# Substitutions in a minibinder against a Planctomycetaceae host attachment protein

The target is the host attachment protein from a Planctomycetaceae bacterium.

Target sequence: MTFKHEAVRPSTTWILVADRARAKLFAGEWPELSDFHEIEDFAHPEGGAHQRDVESDRPGLFRTSNGGGSAASDLTDFVHRTATEFARELVDRLQHGKDTNAYGRLVIIAPAMLLGVLRDELPAPLTKLLVADLDKDLTHQNNESIQAHVRDLLALPSGQT

Starting binder sequence: SKEERRKELEKELFILQAFHLAEVPEMEHAESKGDEETYEHKKAKVKEYEEQIAIVKAELAAL

Every structure and binding outcome here is a computed prediction, with no experimental measurement behind it.

## 1. F19R

F19R, in the binder's first helix, is predicted to diminish binding greatly. In the starting design F19 rests against target E46, so arginine might seem a natural partner, yet the variant finds no reliable placement on the target. The site may suit an aromatic face better than a flexible, charged side chain. F19 stays.

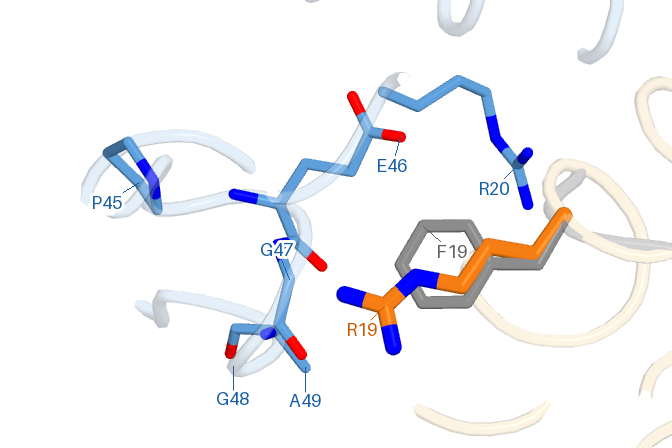
F19R laid onto the starting pose near target R20 and E46, with the old side chain gray, the new one orange and target residues blue. These views use one predicted model apiece and draw its polar contacts as dashes; the text follows the consensus of the predictions, so the two can differ.

## 2. F14A, F19L and H41R

Combining F14A and F19L in helix 1 with H41R in helix 2 puts the variant far behind in the prediction. Originally F14 lies against target D74, L75 and F78, F19 against target E46, and H41 against target H140. Afterwards no dependable pose emerges. Removing two aromatic rings plausibly costs hydrophobic burial, but the effects cannot be separated, and all three substitutions are dropped.

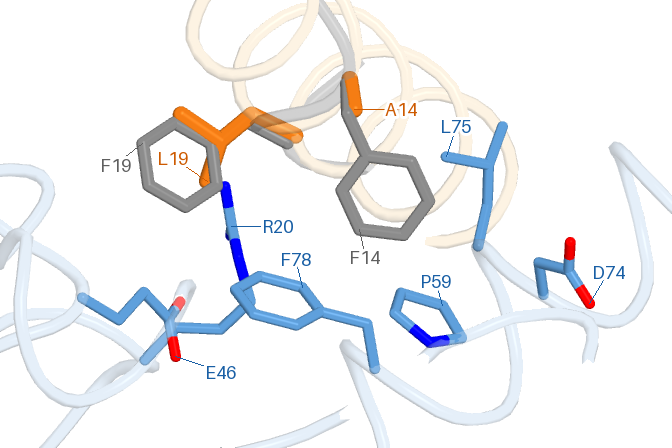
F14A and F19L laid onto the starting pose, beside target E46, D74, L75 and F78.

## 3. T38N

The helix 2 substitution T38N is predicted to boost binding. Threonine only grazes target K136 and D137, whereas asparagine settles against K136. Elsewhere, binder K33 gains a salt bridge to target D135, binder H41 meets target D137, and binder F19 reaches target F78. The longer, unbranched start of the amide side chain probably fits this polar loop better. This becomes the best design so far.

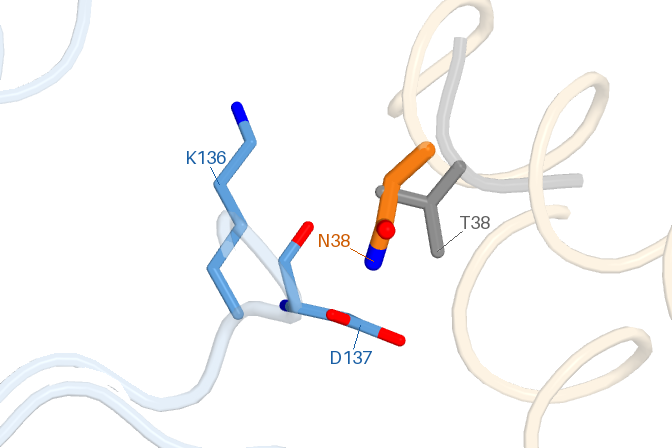
T38N next to target K136 and D137.

## 4. K11E, E12A and I15E

With K11E, E12A and I15E in helix 1, the design comes out behind in the prediction. Position 11 has no steady partner before or after, and A12 loses a faint touch on target A49. E15 still contacts target F78, as isoleucine does, but brings a negative charge near target E46. The pose shifts, and binder F14 leaves target S70. Repulsion may contribute, though it is not isolated here. The set is discarded.

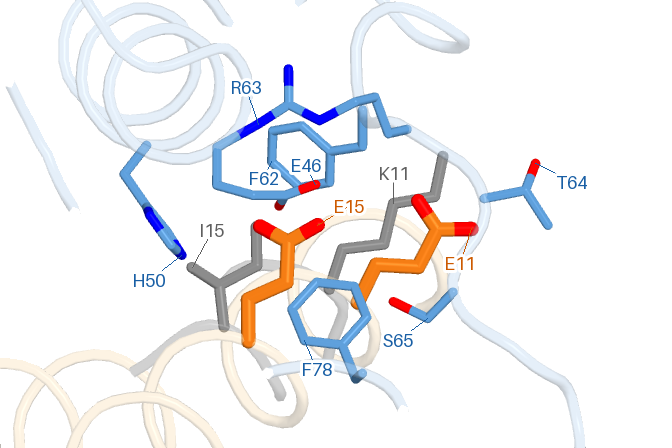
I15E and K11E, with target E46, F62 and F78 among the surrounding residues.

## 5. K42R

Predicted binding diminishes with K42R in helix 2. Lysine lies against target D137 and forms a salt bridge with it, while arginine contacts target P111 instead. Keeping the charge therefore does not keep the ion pair. The bulky guanidinium group may fit poorly here, and the substitution is not kept.

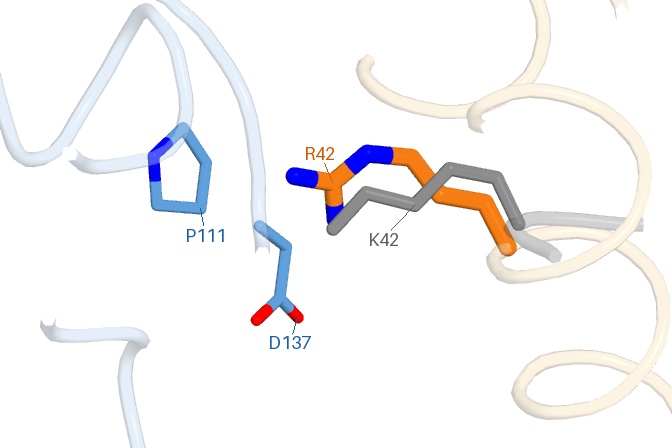
K42R shown with target P111 and D137.

## 6. K42H

At the same position, K42H comes out ahead in the prediction. Histidine also trades target D137 for P111, so losing that salt bridge cannot by itself explain arginine's result. A compact ring may simply sit better against proline. Binder L21 and H29 gain contacts with target T76 and A112, respectively, while binder I15 moves from target F78 to Q51 and binder F19 also leaves F78. K42H joins T38N in the best design so far.

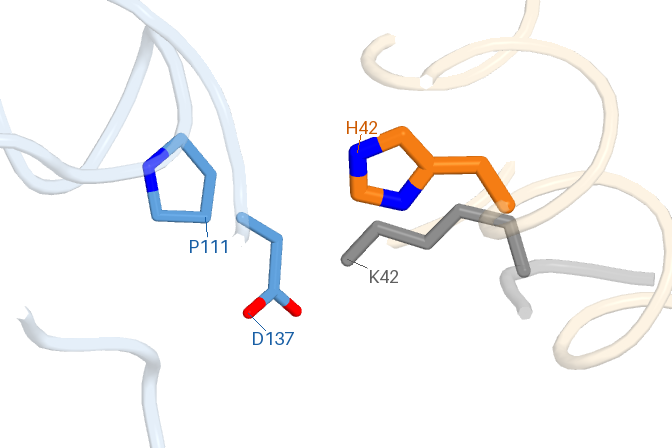
K42H shown with target P111 and D137.

## 7. I15S

I15S in helix 1 leaves predicted binding about level. Isoleucine leans on target Q51, whereas serine only brushes target E55 in a shifted pose. A large hydrophobic side chain seems dispensable here, but with nothing gained, I15 stays.

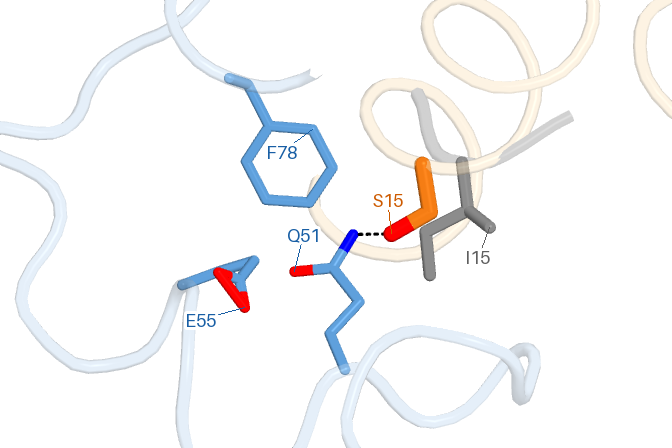
I15S near target Q51, E55 and F78.

## 8. E37W

Placing tryptophan in helix 2 through E37W is predicted to diminish binding. E37 forms a salt bridge with target K136 and hydrogen bonds with target Q141 and H149. Tryptophan spreads over target K136, L138, H140 and Q141 without those polar links, and binder K33 and D35 lose their packing against target D135 and K136. Broader contact apparently cannot replace matched charge and hydrogen bonding, so E37 is retained.

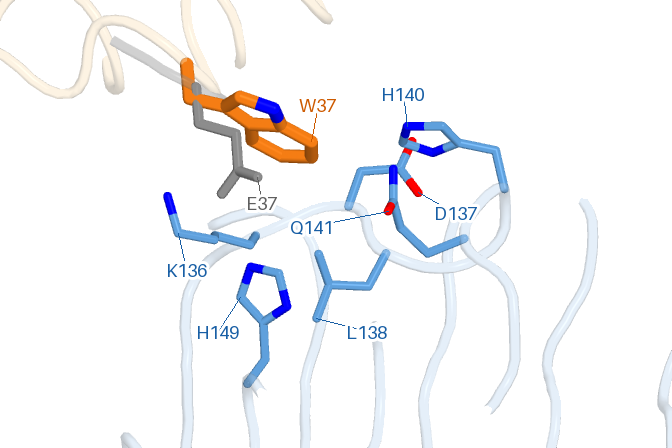
E37W among target K136, L138, H140, Q141 and H149.

## 9. E26N

E26N, in helix 1, falls behind in the prediction. Glutamate sits against target P111 and A112 and hydrogen bonds to the backbone of A112 and M113. Asparagine keeps only the P111 contact and the M113 bond. These target residues mark the start of a helix, where exposed backbone NH groups often welcome a carboxylate, so the shorter, neutral amide is probably a poorer cap. E26 stays.

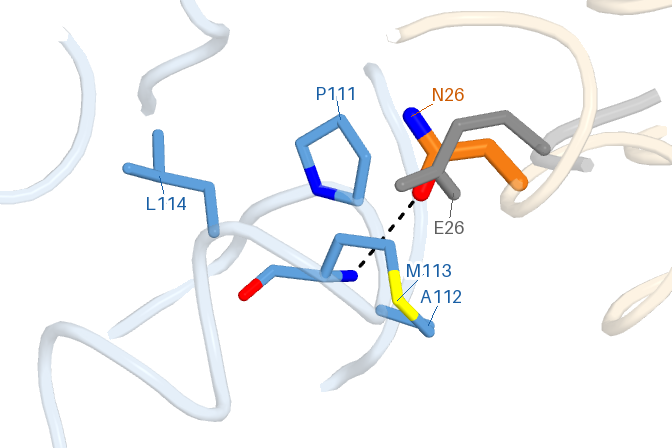
E26N beside target P111, A112, M113 and L114.

## 10. D35L

In the loop between the binder's helices, D35L is predicted to diminish binding. Aspartate forms a salt bridge with target K136, while leucine merely skims target D135. The pose shifts, binder K33 loses its salt bridge to D135, and binder E26 ends up near that same negative charge. This suggests that D35 helps hold the binder in register, and it is retained.

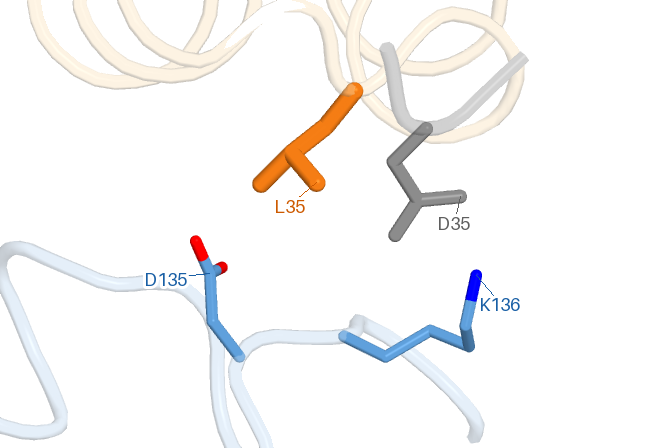
D35L next to target D135 and K136.

## 11. I15L, A18G and K33R

The helix 1 trio I15L, A18G and K33R comes out behind in the prediction. Position 15 switches from target Q51 to F78. G18 has little of alanine's contact with target L75 and F78, and R33 loses lysine's salt bridge to target D135. Glycine also tends to destabilize helices. Any of these could contribute, and none of the substitutions is carried forward.

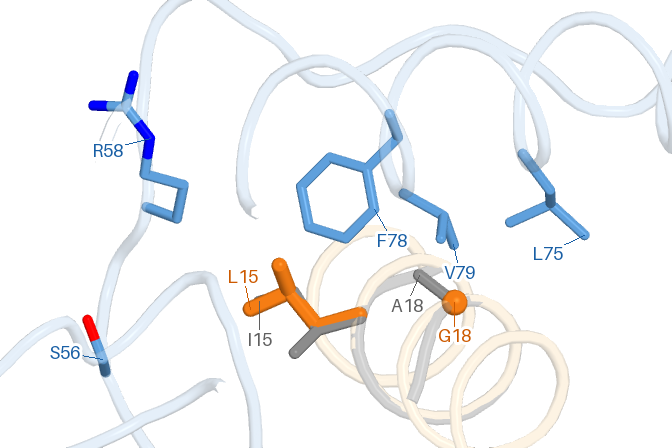
I15L and A18G near target L75, F78 and V79, with the old binder laid onto the new pose.

## 12. F14R

F14R in helix 1 is predicted to diminish binding sharply. The phenyl ring nestles among target S70, D74, L75 and F78, whereas arginine contacts target F62 instead. Even distant binder E37 loses its packing with target K136 and its hydrogen bond to target H149. As a single substitution, this points to F14 as a hydrophobic anchor, and the ring stays.

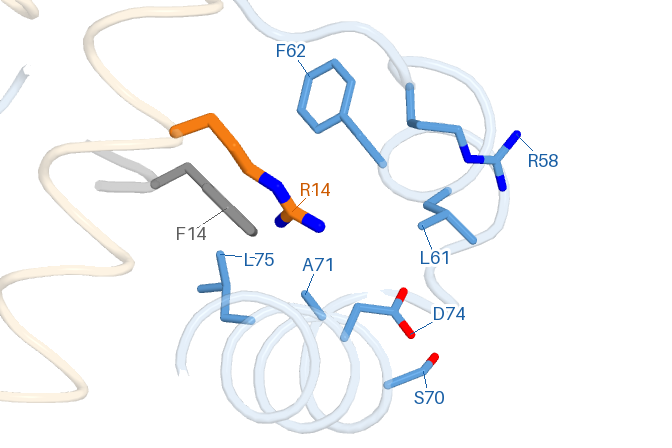
F14R with target F62, S70, D74 and L75.

## 13. F14Q, F19L and K33M

Together, F14Q, F19L and K33M in helix 1 land far behind in the prediction. Q14 keeps only a glancing contact with target L75. L19 rests on target E46, replacing phenylalanine's light contacts with target R20, Q51 and F78, and M33 cannot form the salt bridge to target D135. The result fits an anchoring role for F14, although the other substitutions may share the blame. All are dropped.

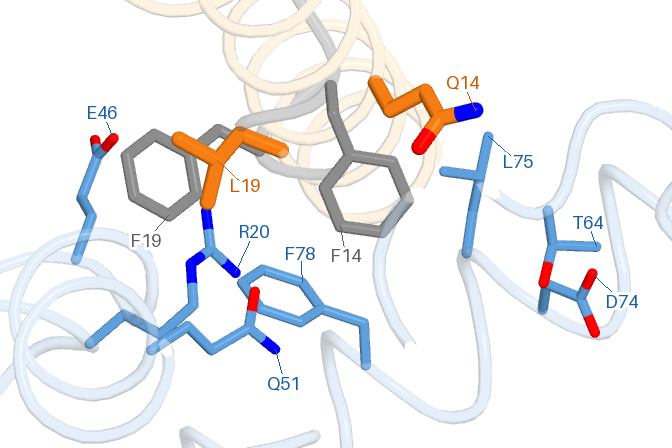
F19L and F14Q near target R20, E46, L75 and F78.

## 14. I15V, K45E and I55E

I15V in helix 1, with K45E and I55E in helix 2, is predicted to boost binding. Position 15 moves from target Q51 to F78, and binder F19 regains its packing on that ring. K45 forms salt bridges with target D19 and D137 but sits near positively charged target R20, while E45 has no steady partner. Binder position 55 makes no lasting contact in either form.

Better packing around target F78 or relief of repulsion from R20 could explain the gain, but no substitution can be credited alone. All three enter the best design so far.

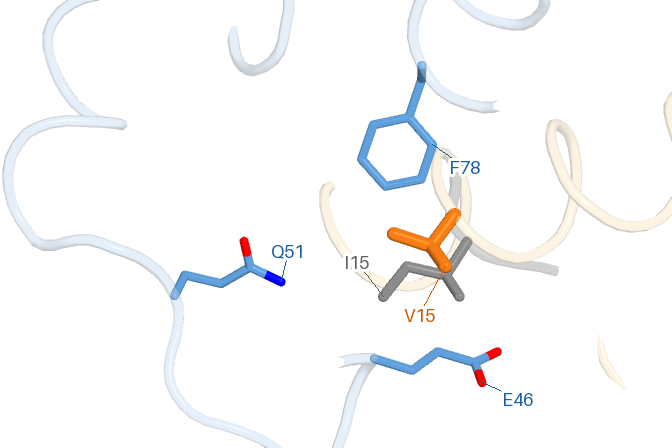
I15V near target E46, Q51 and F78.

## 15. H41T

The prediction is essentially unchanged by H41T in helix 2. Histidine touches target D137 and H140 and hydrogen bonds to D137. Threonine keeps only the packing against D137, while binder E45 gains a hydrogen bond to target H140 and binder E23 nears the like charge of D137. Gains and losses may cancel, and H41 stays.

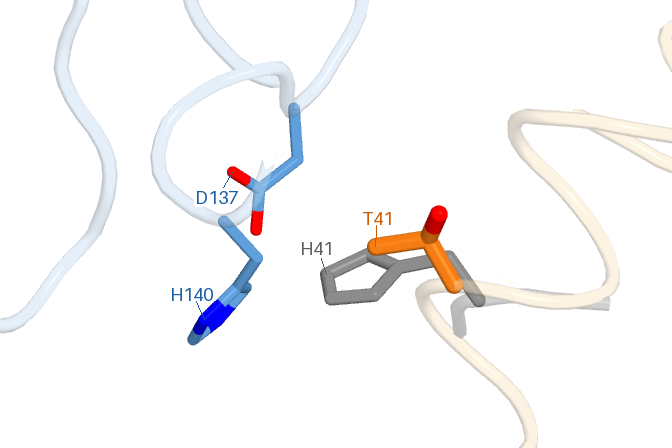
H41T beside target D137 and H140.

## 16. V15H, L21T and N38D

V15H and L21T in helix 1, plus N38D in helix 2, come out roughly even in the prediction. H15 keeps valine's contact with target F78, and T21 loosens leucine's hold on target L75. D38, like asparagine, lies against target K136 and hydrogen bonds to the backbone of target D137. The largely preserved contacts may explain the tie, and the variant is not adopted.

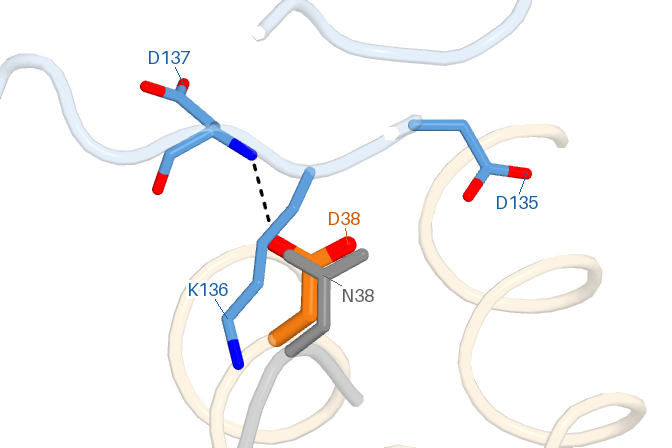
N38D beside target D135, K136 and D137.

## 17. H41K

With H41K in helix 2, predicted binding diminishes steeply. Lysine keeps histidine's contacts with target D137 and H140, forming a salt bridge to the first and a hydrogen bond to the second, so local contacts do not explain the result. The pose shifts, however, and binder K33, E37 and H42 lose interactions with target D135, H149 and P111, respectively. The new ion pair may come at its neighbors' expense. H41 is retained.

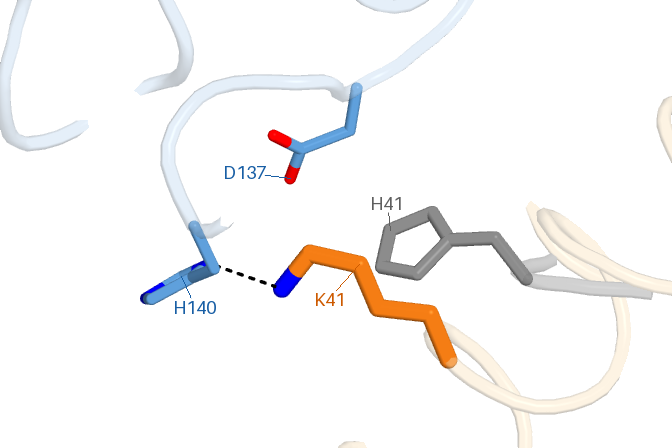
H41K beside target D137 and H140.

## 18. E23R

The charge reversal E23R in helix 1 comes out far behind in the prediction. Glutamate pairs with target R20, whereas arginine pairs with target D19 and D137. Meanwhile binder V15 and F19 lose target F78, and binder A18 loses target L75. The original salt bridge probably helps seat helix 1 on this hydrophobic patch, and E23 stays.

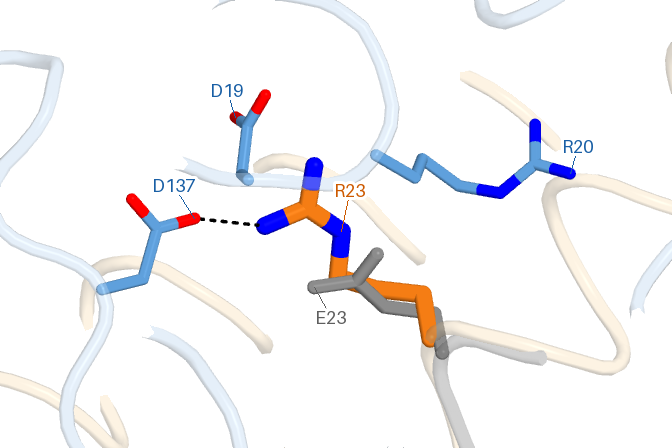
E23R among target D19, R20 and D137.

## 19. E10D

E10D, early in helix 1, makes no appreciable difference to predicted binding. Neither acid holds a steady contact with the target, so shortening the side chain presumably disturbs little. The substitution is not kept.

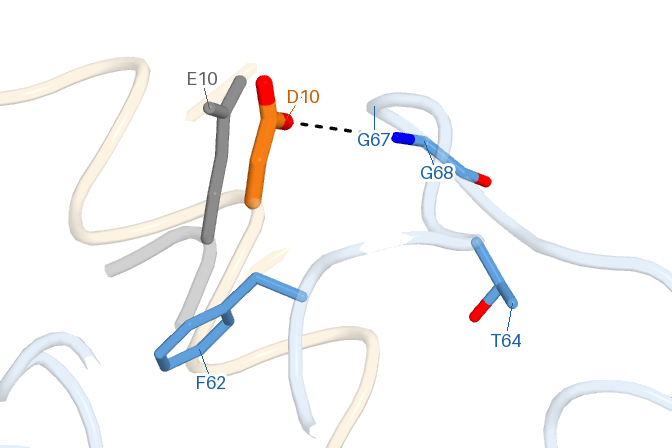
E10D with target F62, T64, G67 and G68.

## The final design and what the target wants

The best design overall is variant 14, which carries I15V, T38N, K42H, K45E and I55E. It comes out far ahead of the starting design in the prediction, with a confidently modelled interface.

Final binder sequence: SKEERRKELEKELFVLQAFHLAEVPEMEHAESKGDEENYEHHKAEVKEYEEQIAEVKAELAAL

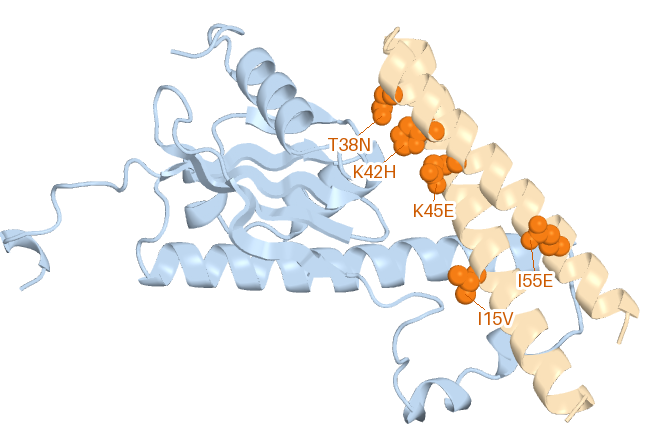
The whole final complex, with the target pale blue, the binder pale orange and side chains that differ from the start as orange spheres.

The predictions favor a hydrophobic face on helix 1 against target L75, F78 and V79. Binder F14 and F19 do best as aromatic rings, supported by small A18 and A22 and by L21. Binder position 15 is more tolerant: valine sits there in the final design, and serine is about as good as isoleucine.

Beside that patch, the predictions favor precisely placed acids: binder E23 for target R20, E26 for the target backbone at A112 and M113, and D35 and E37 for target K136. Binder K33 complements target D135. Binder position 38 favors asparagine over threonine and appears to tolerate aspartate, position 42 favors histidine against target P111, and position 41 accepts histidine or threonine.

The changes to avoid, on these predictions, are arginine at binder positions 14, 19, 23 or 42, lysine at 41, and neutral replacements for the acids at 26, 35 and 37. A new salt bridge appears to be a poor trade when it disturbs the packing and polar contacts around it.